Engineer: The target is a type II toxin-antitoxin system RelE/ParE family toxin from Spiribacter.
Target sequence: MVDIVPWRNAEADLLAIARYTDSAWGEAQRIRYLQQIETTASELARGEGIYRQRDDLYPGVRVRMAGHHYVFCLPQHSGPALILAILHERMDLIAKLNERLD
The starting binder is an antibody Fv, heavy chain (H:) and light chain (L:).
Starting sequences: VH: EVQLVESGPALVKPTQTLTLTCSFSGFSLSAAGIEMSWIRQPPGKALEWLALIFDYADESYITYSSSLKTRLTISKDTSKSQVVLTMTNMDPVDTATYYCARVQSIPQDSIYYLDLWGRGTLVTVSS VL: QPVLTQPPSASGTPGQRVTISCSGSSSNIGSHHVSWYQQVPGTAPKLLIYGNNKRPSGVPDRFSGSKSATSASLAISGLQSEDEADYYCAAEDSSGGDEWVFGGGTKLTVL

The two are predicted to dock like this:
């Protein structure tokens, strides 16, 4: 059973990250980078490690940076945690996250 | 070989609008993750950052120097491998060498640096 | 009035070690990585150090960088006459939304 699930366009975020990392650093680095994202998302879902809780963005959202991207994770009372977004640090994070939550 | 070349007018009159072009060779601006900056240096003075443009996920993300943001516009032309800076209402204090530079990063860490600089173009603002 | 403060000049003799400081704040050096640039007069700047202490390919290991709290330092050991140049520190600054800030520059003279 998966302990995390992408919400709406989070799969598209992963595709953008794959293209970005492949273009910037090549296939080997893309693989390592995506593994770092997955590890970060899993740790956020379990409440492990250092992270920020950003109730101002959405109640209970946990946020942590992995490389150049912020991972936004919403744990749930029952069921897998939701990965709301995986956004590059250069983005307008509030604007982009608000688009996902409407 | 990877190169950046700045071009634009050497002389501009006060109040005019400056348009500078940064042309790339040896890599493509259309590749995902390209980040470019403009920096200027008045004669005998320090470097001053102006703007950056970052392409990601088919969108452009732009940041301007907060002190100059009302006068600056940065854009890209992927078909020409160019980044363009526009600066309005030029004044003699804006006389400087203008550089474009590539912003590079390393994998898996939030570390950024200006790894490749153009040769610069001197712009004199004088009546 | 650069955001990062550097001494305006430094000097040394061949073979000596010279250190150039760079002082900032929590919104720049305290929260972001530092890079250093060498500029020979009349030329464009060239990357010397990134990520506080990393050297790009082609930069001699006698150049080193460090960071502590809100300050950074560039050290040049085994000083050579070709090291005579201007040196700038730089970092991103989060007080205004990911701007770059530079130091005022340090003119290094090799005596």
């Amino acid at each position: 059973m998966v302990d995390i699930v992408p919400w709406r366009n989070a799969e598209a975020d992963l595709l953008a990250i794959a293209r970005y990392t492949d273009s910037a650093w090549g296939e080997a680095q893309r693989i390592r980078y995506l593994q770092q994202i997955e590890t970060t998302a899993s740790e956020l879902a379990r409440g492990e490690g250092i992270y920020r809780q950003r109730d101002d963005l959405y109640p209970g959202v946990r946020v942590r940076m992995a490389g150049h991207h912020y991972v936004f994770c919403l744990p749930q009372h029952s069921g897998p945690a939701l990965i709301l977004a995986i956004l590059h640090e250069r983005m307008d994070l509030i604007a982009k996250l608000n688009e996902r939550l409407d | 070989e990877v190169q950046l070349v700045e071009s634009g007018p050497a002389l501009v009159k006060p109040t005019q609008t400056l348009t500078l072009t940064c042309s790339f060779s040896g890599f493509s601006l259309s590749a995902a993750g390209i980040e470019m900056s403009w920096i200027r240096q008045p004669p005998g003075k320090a470097l001053e950052w102006l703007a950056l443009i970052f392409d990601y996920a088919d969108e452009s993300y732009i940041t301007y120097s907060s002190s100059l943001k009302t006068r600056l516009t940065i854009s890209k032309d992927t078909s020409k491998s160019q980044v363009v800076l526009t600066m309005t209402n030029m004044d003699p204090v804006d006389t400087a060498t203008y550089y474009c530079a590539r912003v590079q990063s390393i994998p898996q860490d939030s570390i950024y640096y200006l790894d490749l600089w153009g040769r610069g173009t001197l712009v004199t603002v004088s009546s | 009035q650069p955001v990062l403060t550097q001494p305006p000049s430094a000097s040394g003799t061949p073979g000596q070690r010279v250190t150039i400081s760079c002082s900032g704040s929590s919104s720049n050096i305290g929260s972001h990585h530092v890079s250093w640039y060498q500029q020979v007069p009349g030329t464009a700047p060239k990357l010397l150090i990134y990520g506080n202490n990393k050297r790009p390919s082609g930069v001699p290991d006698r150049f080193s960088g460090s960071k502590s709290a809100t300050s950074a330092s560039l050290a040049i050991s085994g000083l050579q006459s070709e090291d005579e140049a201007d040196y700038y520190c730089a970092a991103e600054d989060s007080s205004g939304g990911d701007e770059w800030v530079f130091g005022g520059g340090t003119k290094l003279t090799v005596l």
Analyst: Every structure and every binding outcome we discuss is computed by a prediction model; none of it has been measured in the lab.

Engineer: Numbering residues straight along each chain, the first mutant carries two substitutions in CDR-H2: H: tyrosine 56 to phenylalanine and H: tyrosine 61 to valine. What are they likely to do to binding?

Analyst: Likely diminish it, and by a large margin in the predictions, so the working design stays as it is. There, H:Tyr56 packs against the target's Tyr20, His69, His88 and Met91 and hydrogen-bonds to His69, while H:Tyr61 lies against the target's Met91 and Lys96. The mutant's pose is too uncertain to read new contacts from. Phenylalanine has no hydroxyl, so losing the bond to His69 may be part of the problem, but the pair can't be separated here.

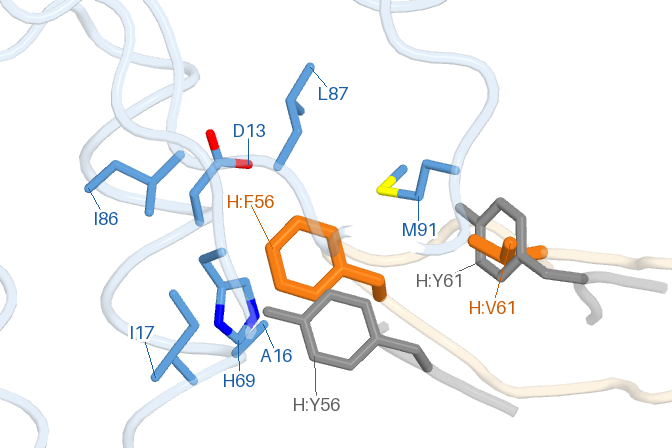
H: tyrosine 56 to phenylalanine and H: tyrosine 61 to valine, with the old side chains in gray, the new ones in orange and the target's Asp13, Ala16, Ile17, His69, Ile86, Leu87 and Met91 in blue. Only one of the repeated predictions is pictured each time, with dashes for its possible hydrogen bonds; some don't hold up in repeat predictions, and the text doesn't count them.

Engineer: Next is a single substitution in CDR-H2, H: phenylalanine 54 to asparagine. Is this mutant expected to keep, gain or lose binding to the target?

Analyst: It is likely to lose binding, again by a wide margin, and the substitution is dropped. In the working design H:Phe54 packs on the target's Tyr20, His88 and Arg90. With asparagine there, the model doesn't settle on a trustworthy pose. A small polar amide probably can't replace the broad aromatic surface those residues rest against.

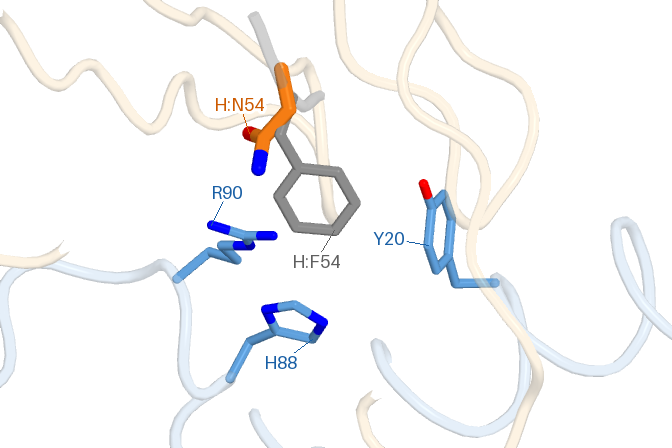
H: phenylalanine 54 to asparagine, beside the target's Tyr20, His88 and Arg90.

Engineer: Moving to CDR-H3, this mutant combines H: proline 107 to serine with H: tyrosine 112 to lysine. Is binding preserved, improved or reduced?

Analyst: Reduced, and severely, according to the predictions; neither substitution is kept. H:Pro107 starts out packed on the target's Trp25 and Gln29. H:Tyr112 hydrogen-bonds to the target's His68 and Glu89 and packs on both, as well as on Arg90. The mutant's own contacts can't be read with confidence. One plausible cost is placing lysine's positive charge near the target's Arg90, but nothing here tells us which substitution does more harm.

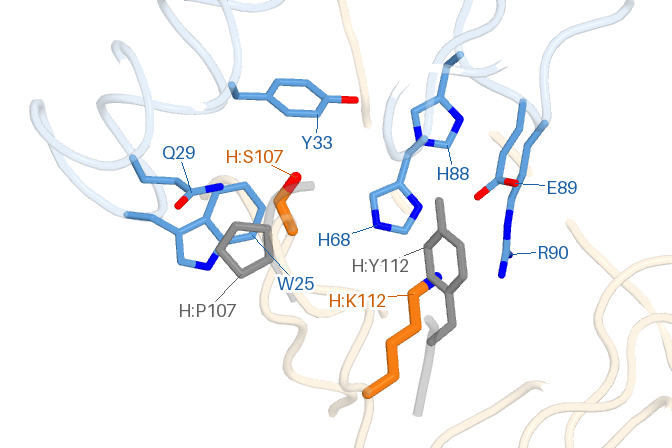
H: proline 107 to serine and H: tyrosine 112 to lysine, with the target's Trp25, Gln29, Tyr33, His68, His88, Glu89 and Arg90.

Engineer: The next mutant spans both chains: H: valine 103 to isoleucine in CDR-H3 and L: glutamate 92 to arginine in CDR-L3. Which describes it better, a stronger binder than the working design or a weaker one?

Analyst: A weaker one, by prediction. The drop is plain, though not among the largest, and the working design is unchanged. L:Glu92 normally forms a salt bridge with the target's Arg90. Arginine pairs with the target's Glu89 instead, but it also sits close to Arg90, and that repulsion between like charges probably hurts. H:Val103 makes only slight contact with Arg90, and isoleucine makes none that is steady. Elsewhere, H:Tyr61 no longer packs on the target's Lys96, and H:Ser105 loses its backbone hydrogen bond to Trp25. The share due to each substitution remains open.

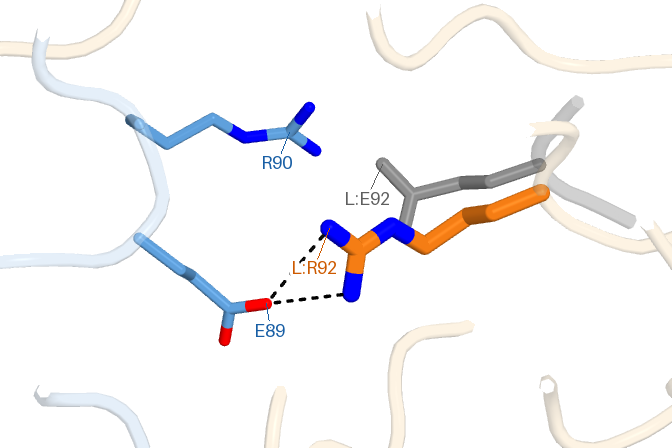
L: glutamate 92 to arginine, beside the target's Glu89 and Arg90.

Engineer: Back in CDR-H2, the substitution is H: tyrosine 56 to tryptophan, on its own. Is the mutant a worse binder than the working design?

Analyst: Yes, it is predicted to bind far worse, and it isn't carried forward. H:Tyr56 is the residue that packs on the target's Tyr20, His69, His88 and Met91 and hydrogen-bonds to His69. Tryptophan is aromatic too, yet the model finds no dependable pose for it. Its greater bulk may simply not fit the space that tyrosine fills.

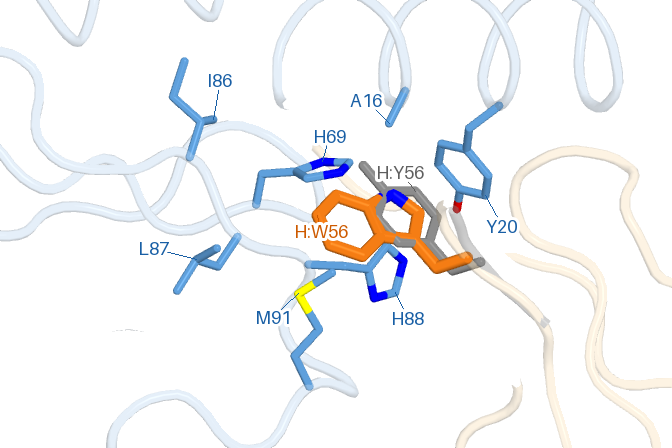
H: tyrosine 56 to tryptophan, the mutant laid onto the earlier design's pose, with the target's Ala16, Tyr20, His69, Ile86, Leu87, His88 and Met91.

Engineer: This mutant pairs H: tyrosine 56 to histidine with H: serine 105 to methionine in CDR-H3. What is that likely to do to binding?

Analyst: Likely diminish it, with a large predicted loss, so both are set aside. Before the change, H:Tyr56 makes the contacts just described, and H:Ser105 offers a backbone hydrogen bond to the target's Trp25. Afterwards the placement is too doubtful to say what either new residue touches. Histidine's smaller ring probably covers less of the target than tyrosine's, but methionine could be just as much to blame.

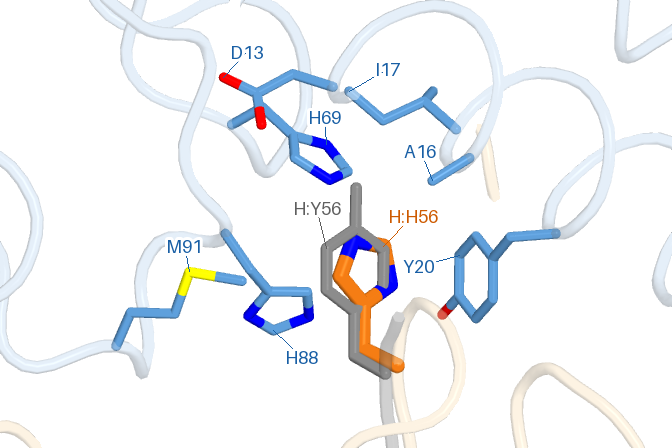
H: tyrosine 56 to histidine, with the target's Asp13, Ala16, Ile17, Tyr20, His69, His88 and Met91.

Engineer: Now H: phenylalanine 54 to isoleucine, which keeps the position greasy. Is the mutant expected to keep, gain or lose binding?

Analyst: It is likely to lose binding, and heavily, so phenylalanine stays. The position packs on the target's Tyr20, His88 and Arg90, and with isoleucine the pose can't be trusted. Since isoleucine is as nonpolar as one could ask, greasiness alone seems not to be enough; the flat aromatic ring probably matters.

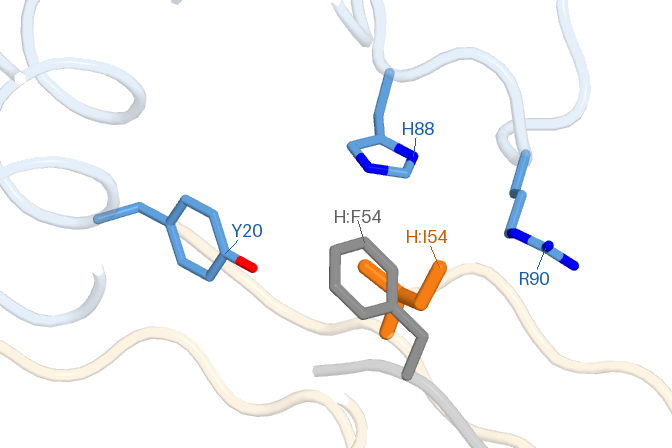
H: phenylalanine 54 to isoleucine, beside the target's Tyr20, His88 and Arg90.

Engineer: In CDR-H3, H: aspartate 109 to glutamate lengthens the side chain and keeps its charge. Is binding preserved, improved or reduced?

Analyst: Improved, by prediction, and glutamate 109 becomes part of the working design. The listed contact is the same before and after: a hydrogen bond from this residue's backbone to the target's His68. The contacts therefore don't explain the gain.

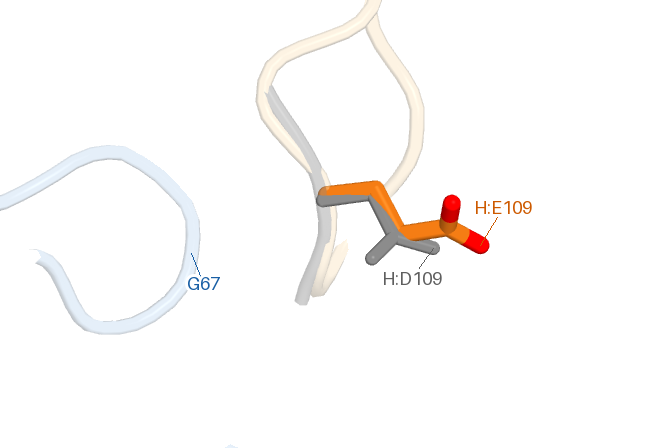
H: aspartate 109 to glutamate, near the target's Gly67.

Engineer: With H:Glu109 in place, the next substitution is H: phenylalanine 54 to leucine. Does "stronger binder" or "weaker binder" fit it better?

Analyst: Weaker, and by a lot in the predictions; the working design keeps phenylalanine. This time the contacts are readable. Leucine still packs on the target's His88 and Arg90 but no longer on Tyr20, and H:Gln108 loses its hydrogen bond to the target's Gln36. The missing aromatic ring is the likely reason that Tyr20 is left uncovered.

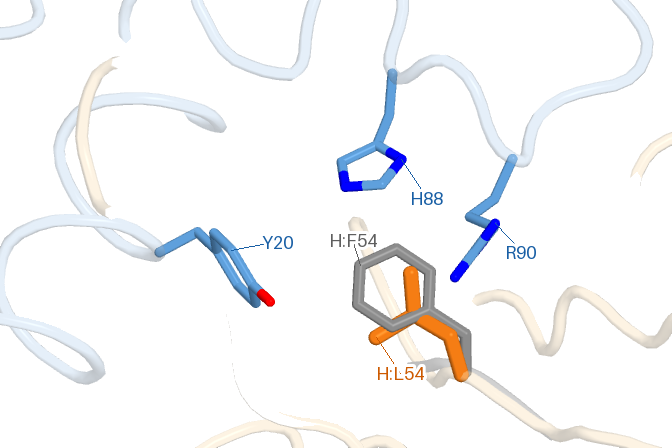
H: phenylalanine 54 to leucine, with the target's Tyr20, His88 and Arg90.

Engineer: Close by in CDR-H2, the substitution is H: leucine 52 to tyrosine. Is this a worse binder than the working design?

Analyst: Yes, much worse by prediction, and leucine is retained. H:Leu52 only grazes the target's Arg90, whereas tyrosine packs on it. That gain comes with losses: H:Glu35 gives up its salt bridge with the same arginine, H:Tyr56 stops packing on His69, and H:Tyr61 stops packing on Lys96. The larger side chain probably crowds out better contacts around Arg90.

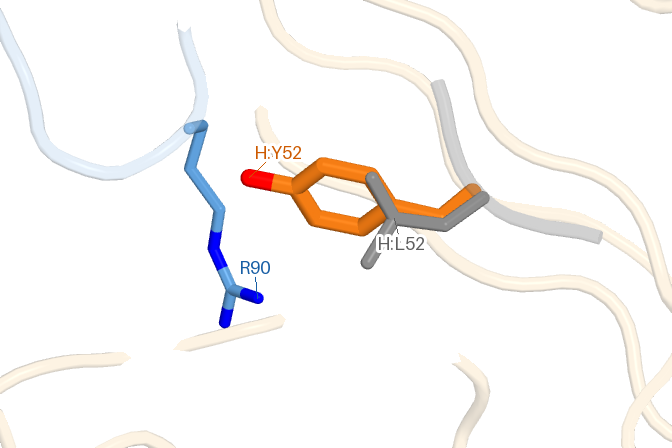
H: leucine 52 to tyrosine, beside the target's Arg90.

Engineer: In CDR-H3, what is H: serine 105 to tryptophan likely to do to binding?

Analyst: Likely diminish it, with another large predicted drop, so serine stays for now. Serine has only light contact with the target's Trp25 and His68. Tryptophan packs on Tyr20, Ala24, Trp25 and His68, which looks like progress. However, H:Tyr61 loses its packing on Lys96, and H:Gln108 loses both its packing on Tyr33 and its hydrogen bond to Gln36. So large a side chain may disturb its neighbors more than its own contacts repay.

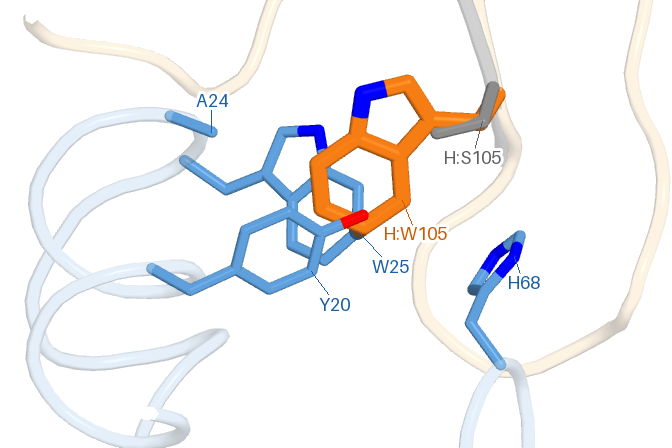
H: serine 105 to tryptophan, with the target's Tyr20, Ala24, Trp25 and His68.

Engineer: Next is H: valine 103 to threonine, a close match in size but more polar. Is the mutant expected to keep, gain or lose binding?

Analyst: It is likely to lose binding, by a wide margin, and valine remains. Valine's slight contact with the target's Arg90 disappears, and H:Phe54 no longer packs on Tyr20. H:Ala32 does gain packing on Trp25. The added polarity may be unwelcome at this spot, though such small contact changes don't fully account for so large a drop.

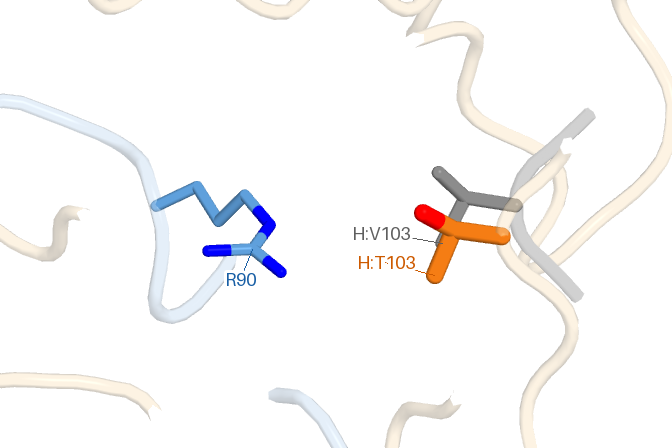
H: valine 103 to threonine, beside the target's Arg90.

Engineer: In CDR-H1, the substitution is H: alanine 32 to glycine. Is binding preserved, improved or reduced?

Analyst: Improved, the model predicts, and glycine 32 joins the working design. Alanine there has only marginal contact with the target's Ser23 and Ala24. Glycine makes a backbone hydrogen bond to Ser23, and H:Glu35 now packs on Arg90 as well. With no side chain beyond a hydrogen, glycine probably lets the loop settle more closely.

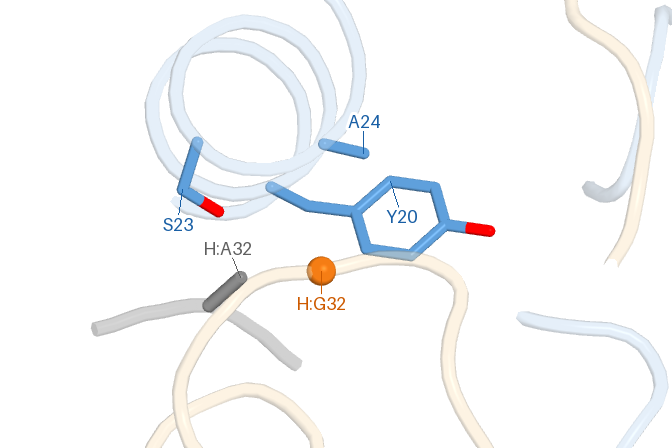
H: alanine 32 to glycine, with the target's Tyr20, Ser23 and Ala24.

Engineer: On the light chain, consider L: tryptophan 100 to glutamate in CDR-L3. Is the mutant a stronger binder than the working design, or a weaker one?

Analyst: A weaker one, by a plain predicted margin, so tryptophan is kept. Neither residue has a steady contact with the target, so the contacts leave this result unexplained.

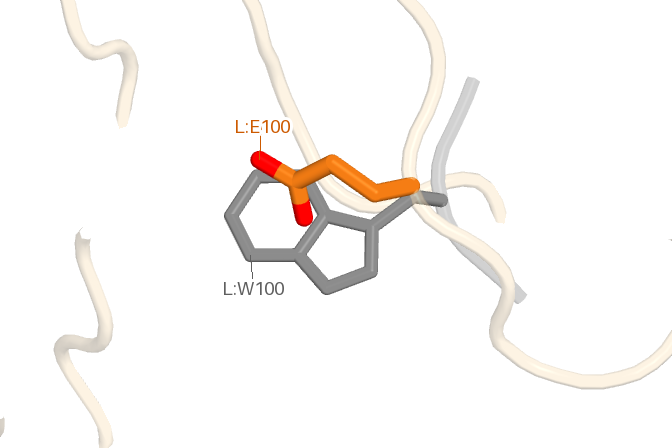
L: tryptophan 100 to glutamate, with no target residue close enough to be drawn.

Engineer: This mutant joins H: tyrosine 61 to phenylalanine with H: serine 105 to glutamine. Is it a worse binder than the working design?

Analyst: No, it is predicted to bind better, and both substitutions are carried forward. H:Phe61 keeps the packing on the target's Met91 but gives up Lys96. H:Gln105 packs on Trp25 and His68 and hydrogen-bonds to His68, where serine made only light contact. In CDR-H1, H:Ala31 gains backbone hydrogen bonds to Ser23 and Ala24, and H:Gly33 gains one to Tyr20. Against that, H:Gly32 loses its bond to Ser23, H:Glu35 its packing on Arg90, and H:Gln108 its packing on Tyr33. Glutamine's longer polar side chain plausibly helps, but the two substitutions were never separated.

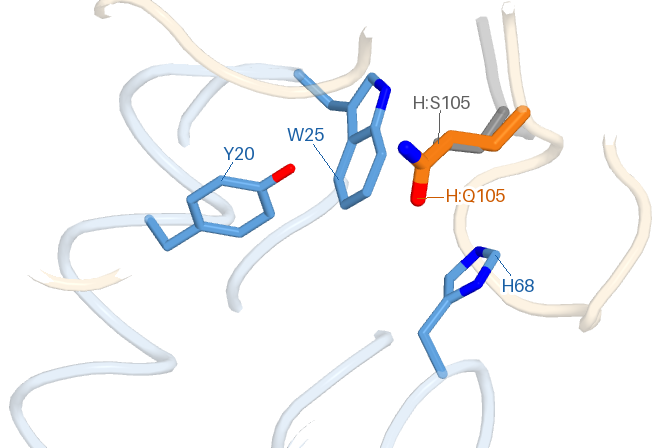
H: serine 105 to glutamine, with the target's Tyr20, Trp25 and His68.

Engineer: Where does that leave the working design?

Analyst: That last mutant is the best overall, predicted to bind far better than the start. It carries four substitutions, all in the heavy chain: alanine 32 to glycine, tyrosine 61 to phenylalanine, serine 105 to glutamine and aspartate 109 to glutamate.
Final sequences: VH: EVQLVESGPALVKPTQTLTLTCSFSGFSLSAGGIEMSWIRQPPGKALEWLALIFDYADESFITYSSSLKTRLTISKDTSKSQVVLTMTNMDPVDTATYYCARVQQIPQESIYYLDLWGRGTLVTVSS VL: QPVLTQPPSASGTPGQRVTISCSGSSSNIGSHHVSWYQQVPGTAPKLLIYGNNKRPSGVPDRFSGSKSATSASLAISGLQSEDEADYYCAAEDSSGGDEWVFGGGTKLTVL

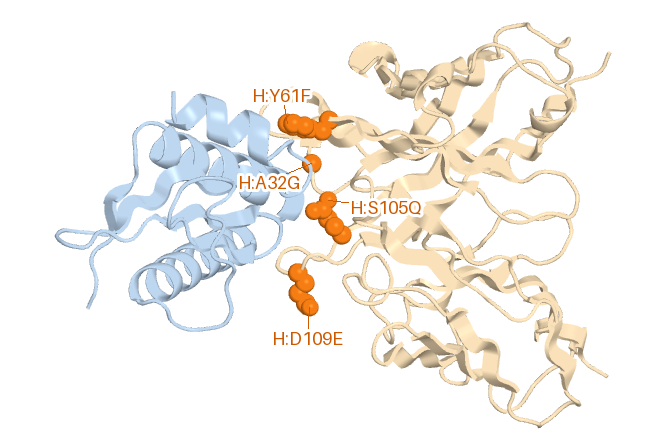
The whole final complex, with the target in pale blue, the binder in pale orange and the side chains that differ from the start as orange spheres.

Engineer: So what does this target want from a binder?

Analyst: The predictions favor a heavy chain that does most of the work, with aromatic residues at its center. H:54 should stay phenylalanine, facing the target's Tyr20, His88 and Arg90; asparagine, isoleucine and leucine all fail there. H:56 should stay tyrosine, which both packs and hydrogen-bonds. Tryptophan fails alone, while phenylalanine and histidine were seen only alongside other substitutions.

The target's Arg90 and Lys96 call for negative charge. H:Glu35 and L:Glu92 pair with Arg90, and H:Glu59 pairs with Lys96. Avoid placing positive charge near Arg90: both mutants that do so are predicted to be weaker, though each carries a second substitution.

In CDR-H3, backbone hydrogen bonds to the target's His68 recur, and H:Tyr112 is worth keeping beside His68 and Glu89. H:105 appears to suit a mid-sized polar side chain such as glutamine, seen only together with H:Phe61, whereas tryptophan is too disruptive. Glutamate is favored at H:109 and glycine at H:32.

Finally, be careful where contact is slight. Leucine at H:52, valine at H:103 and tryptophan at L:100 touch the target little or not at all, yet every replacement tried is predicted to weaken binding, with the isoleucine at H:103 tested only in a pair. More contact at one position is no gain if its neighbors lose theirs.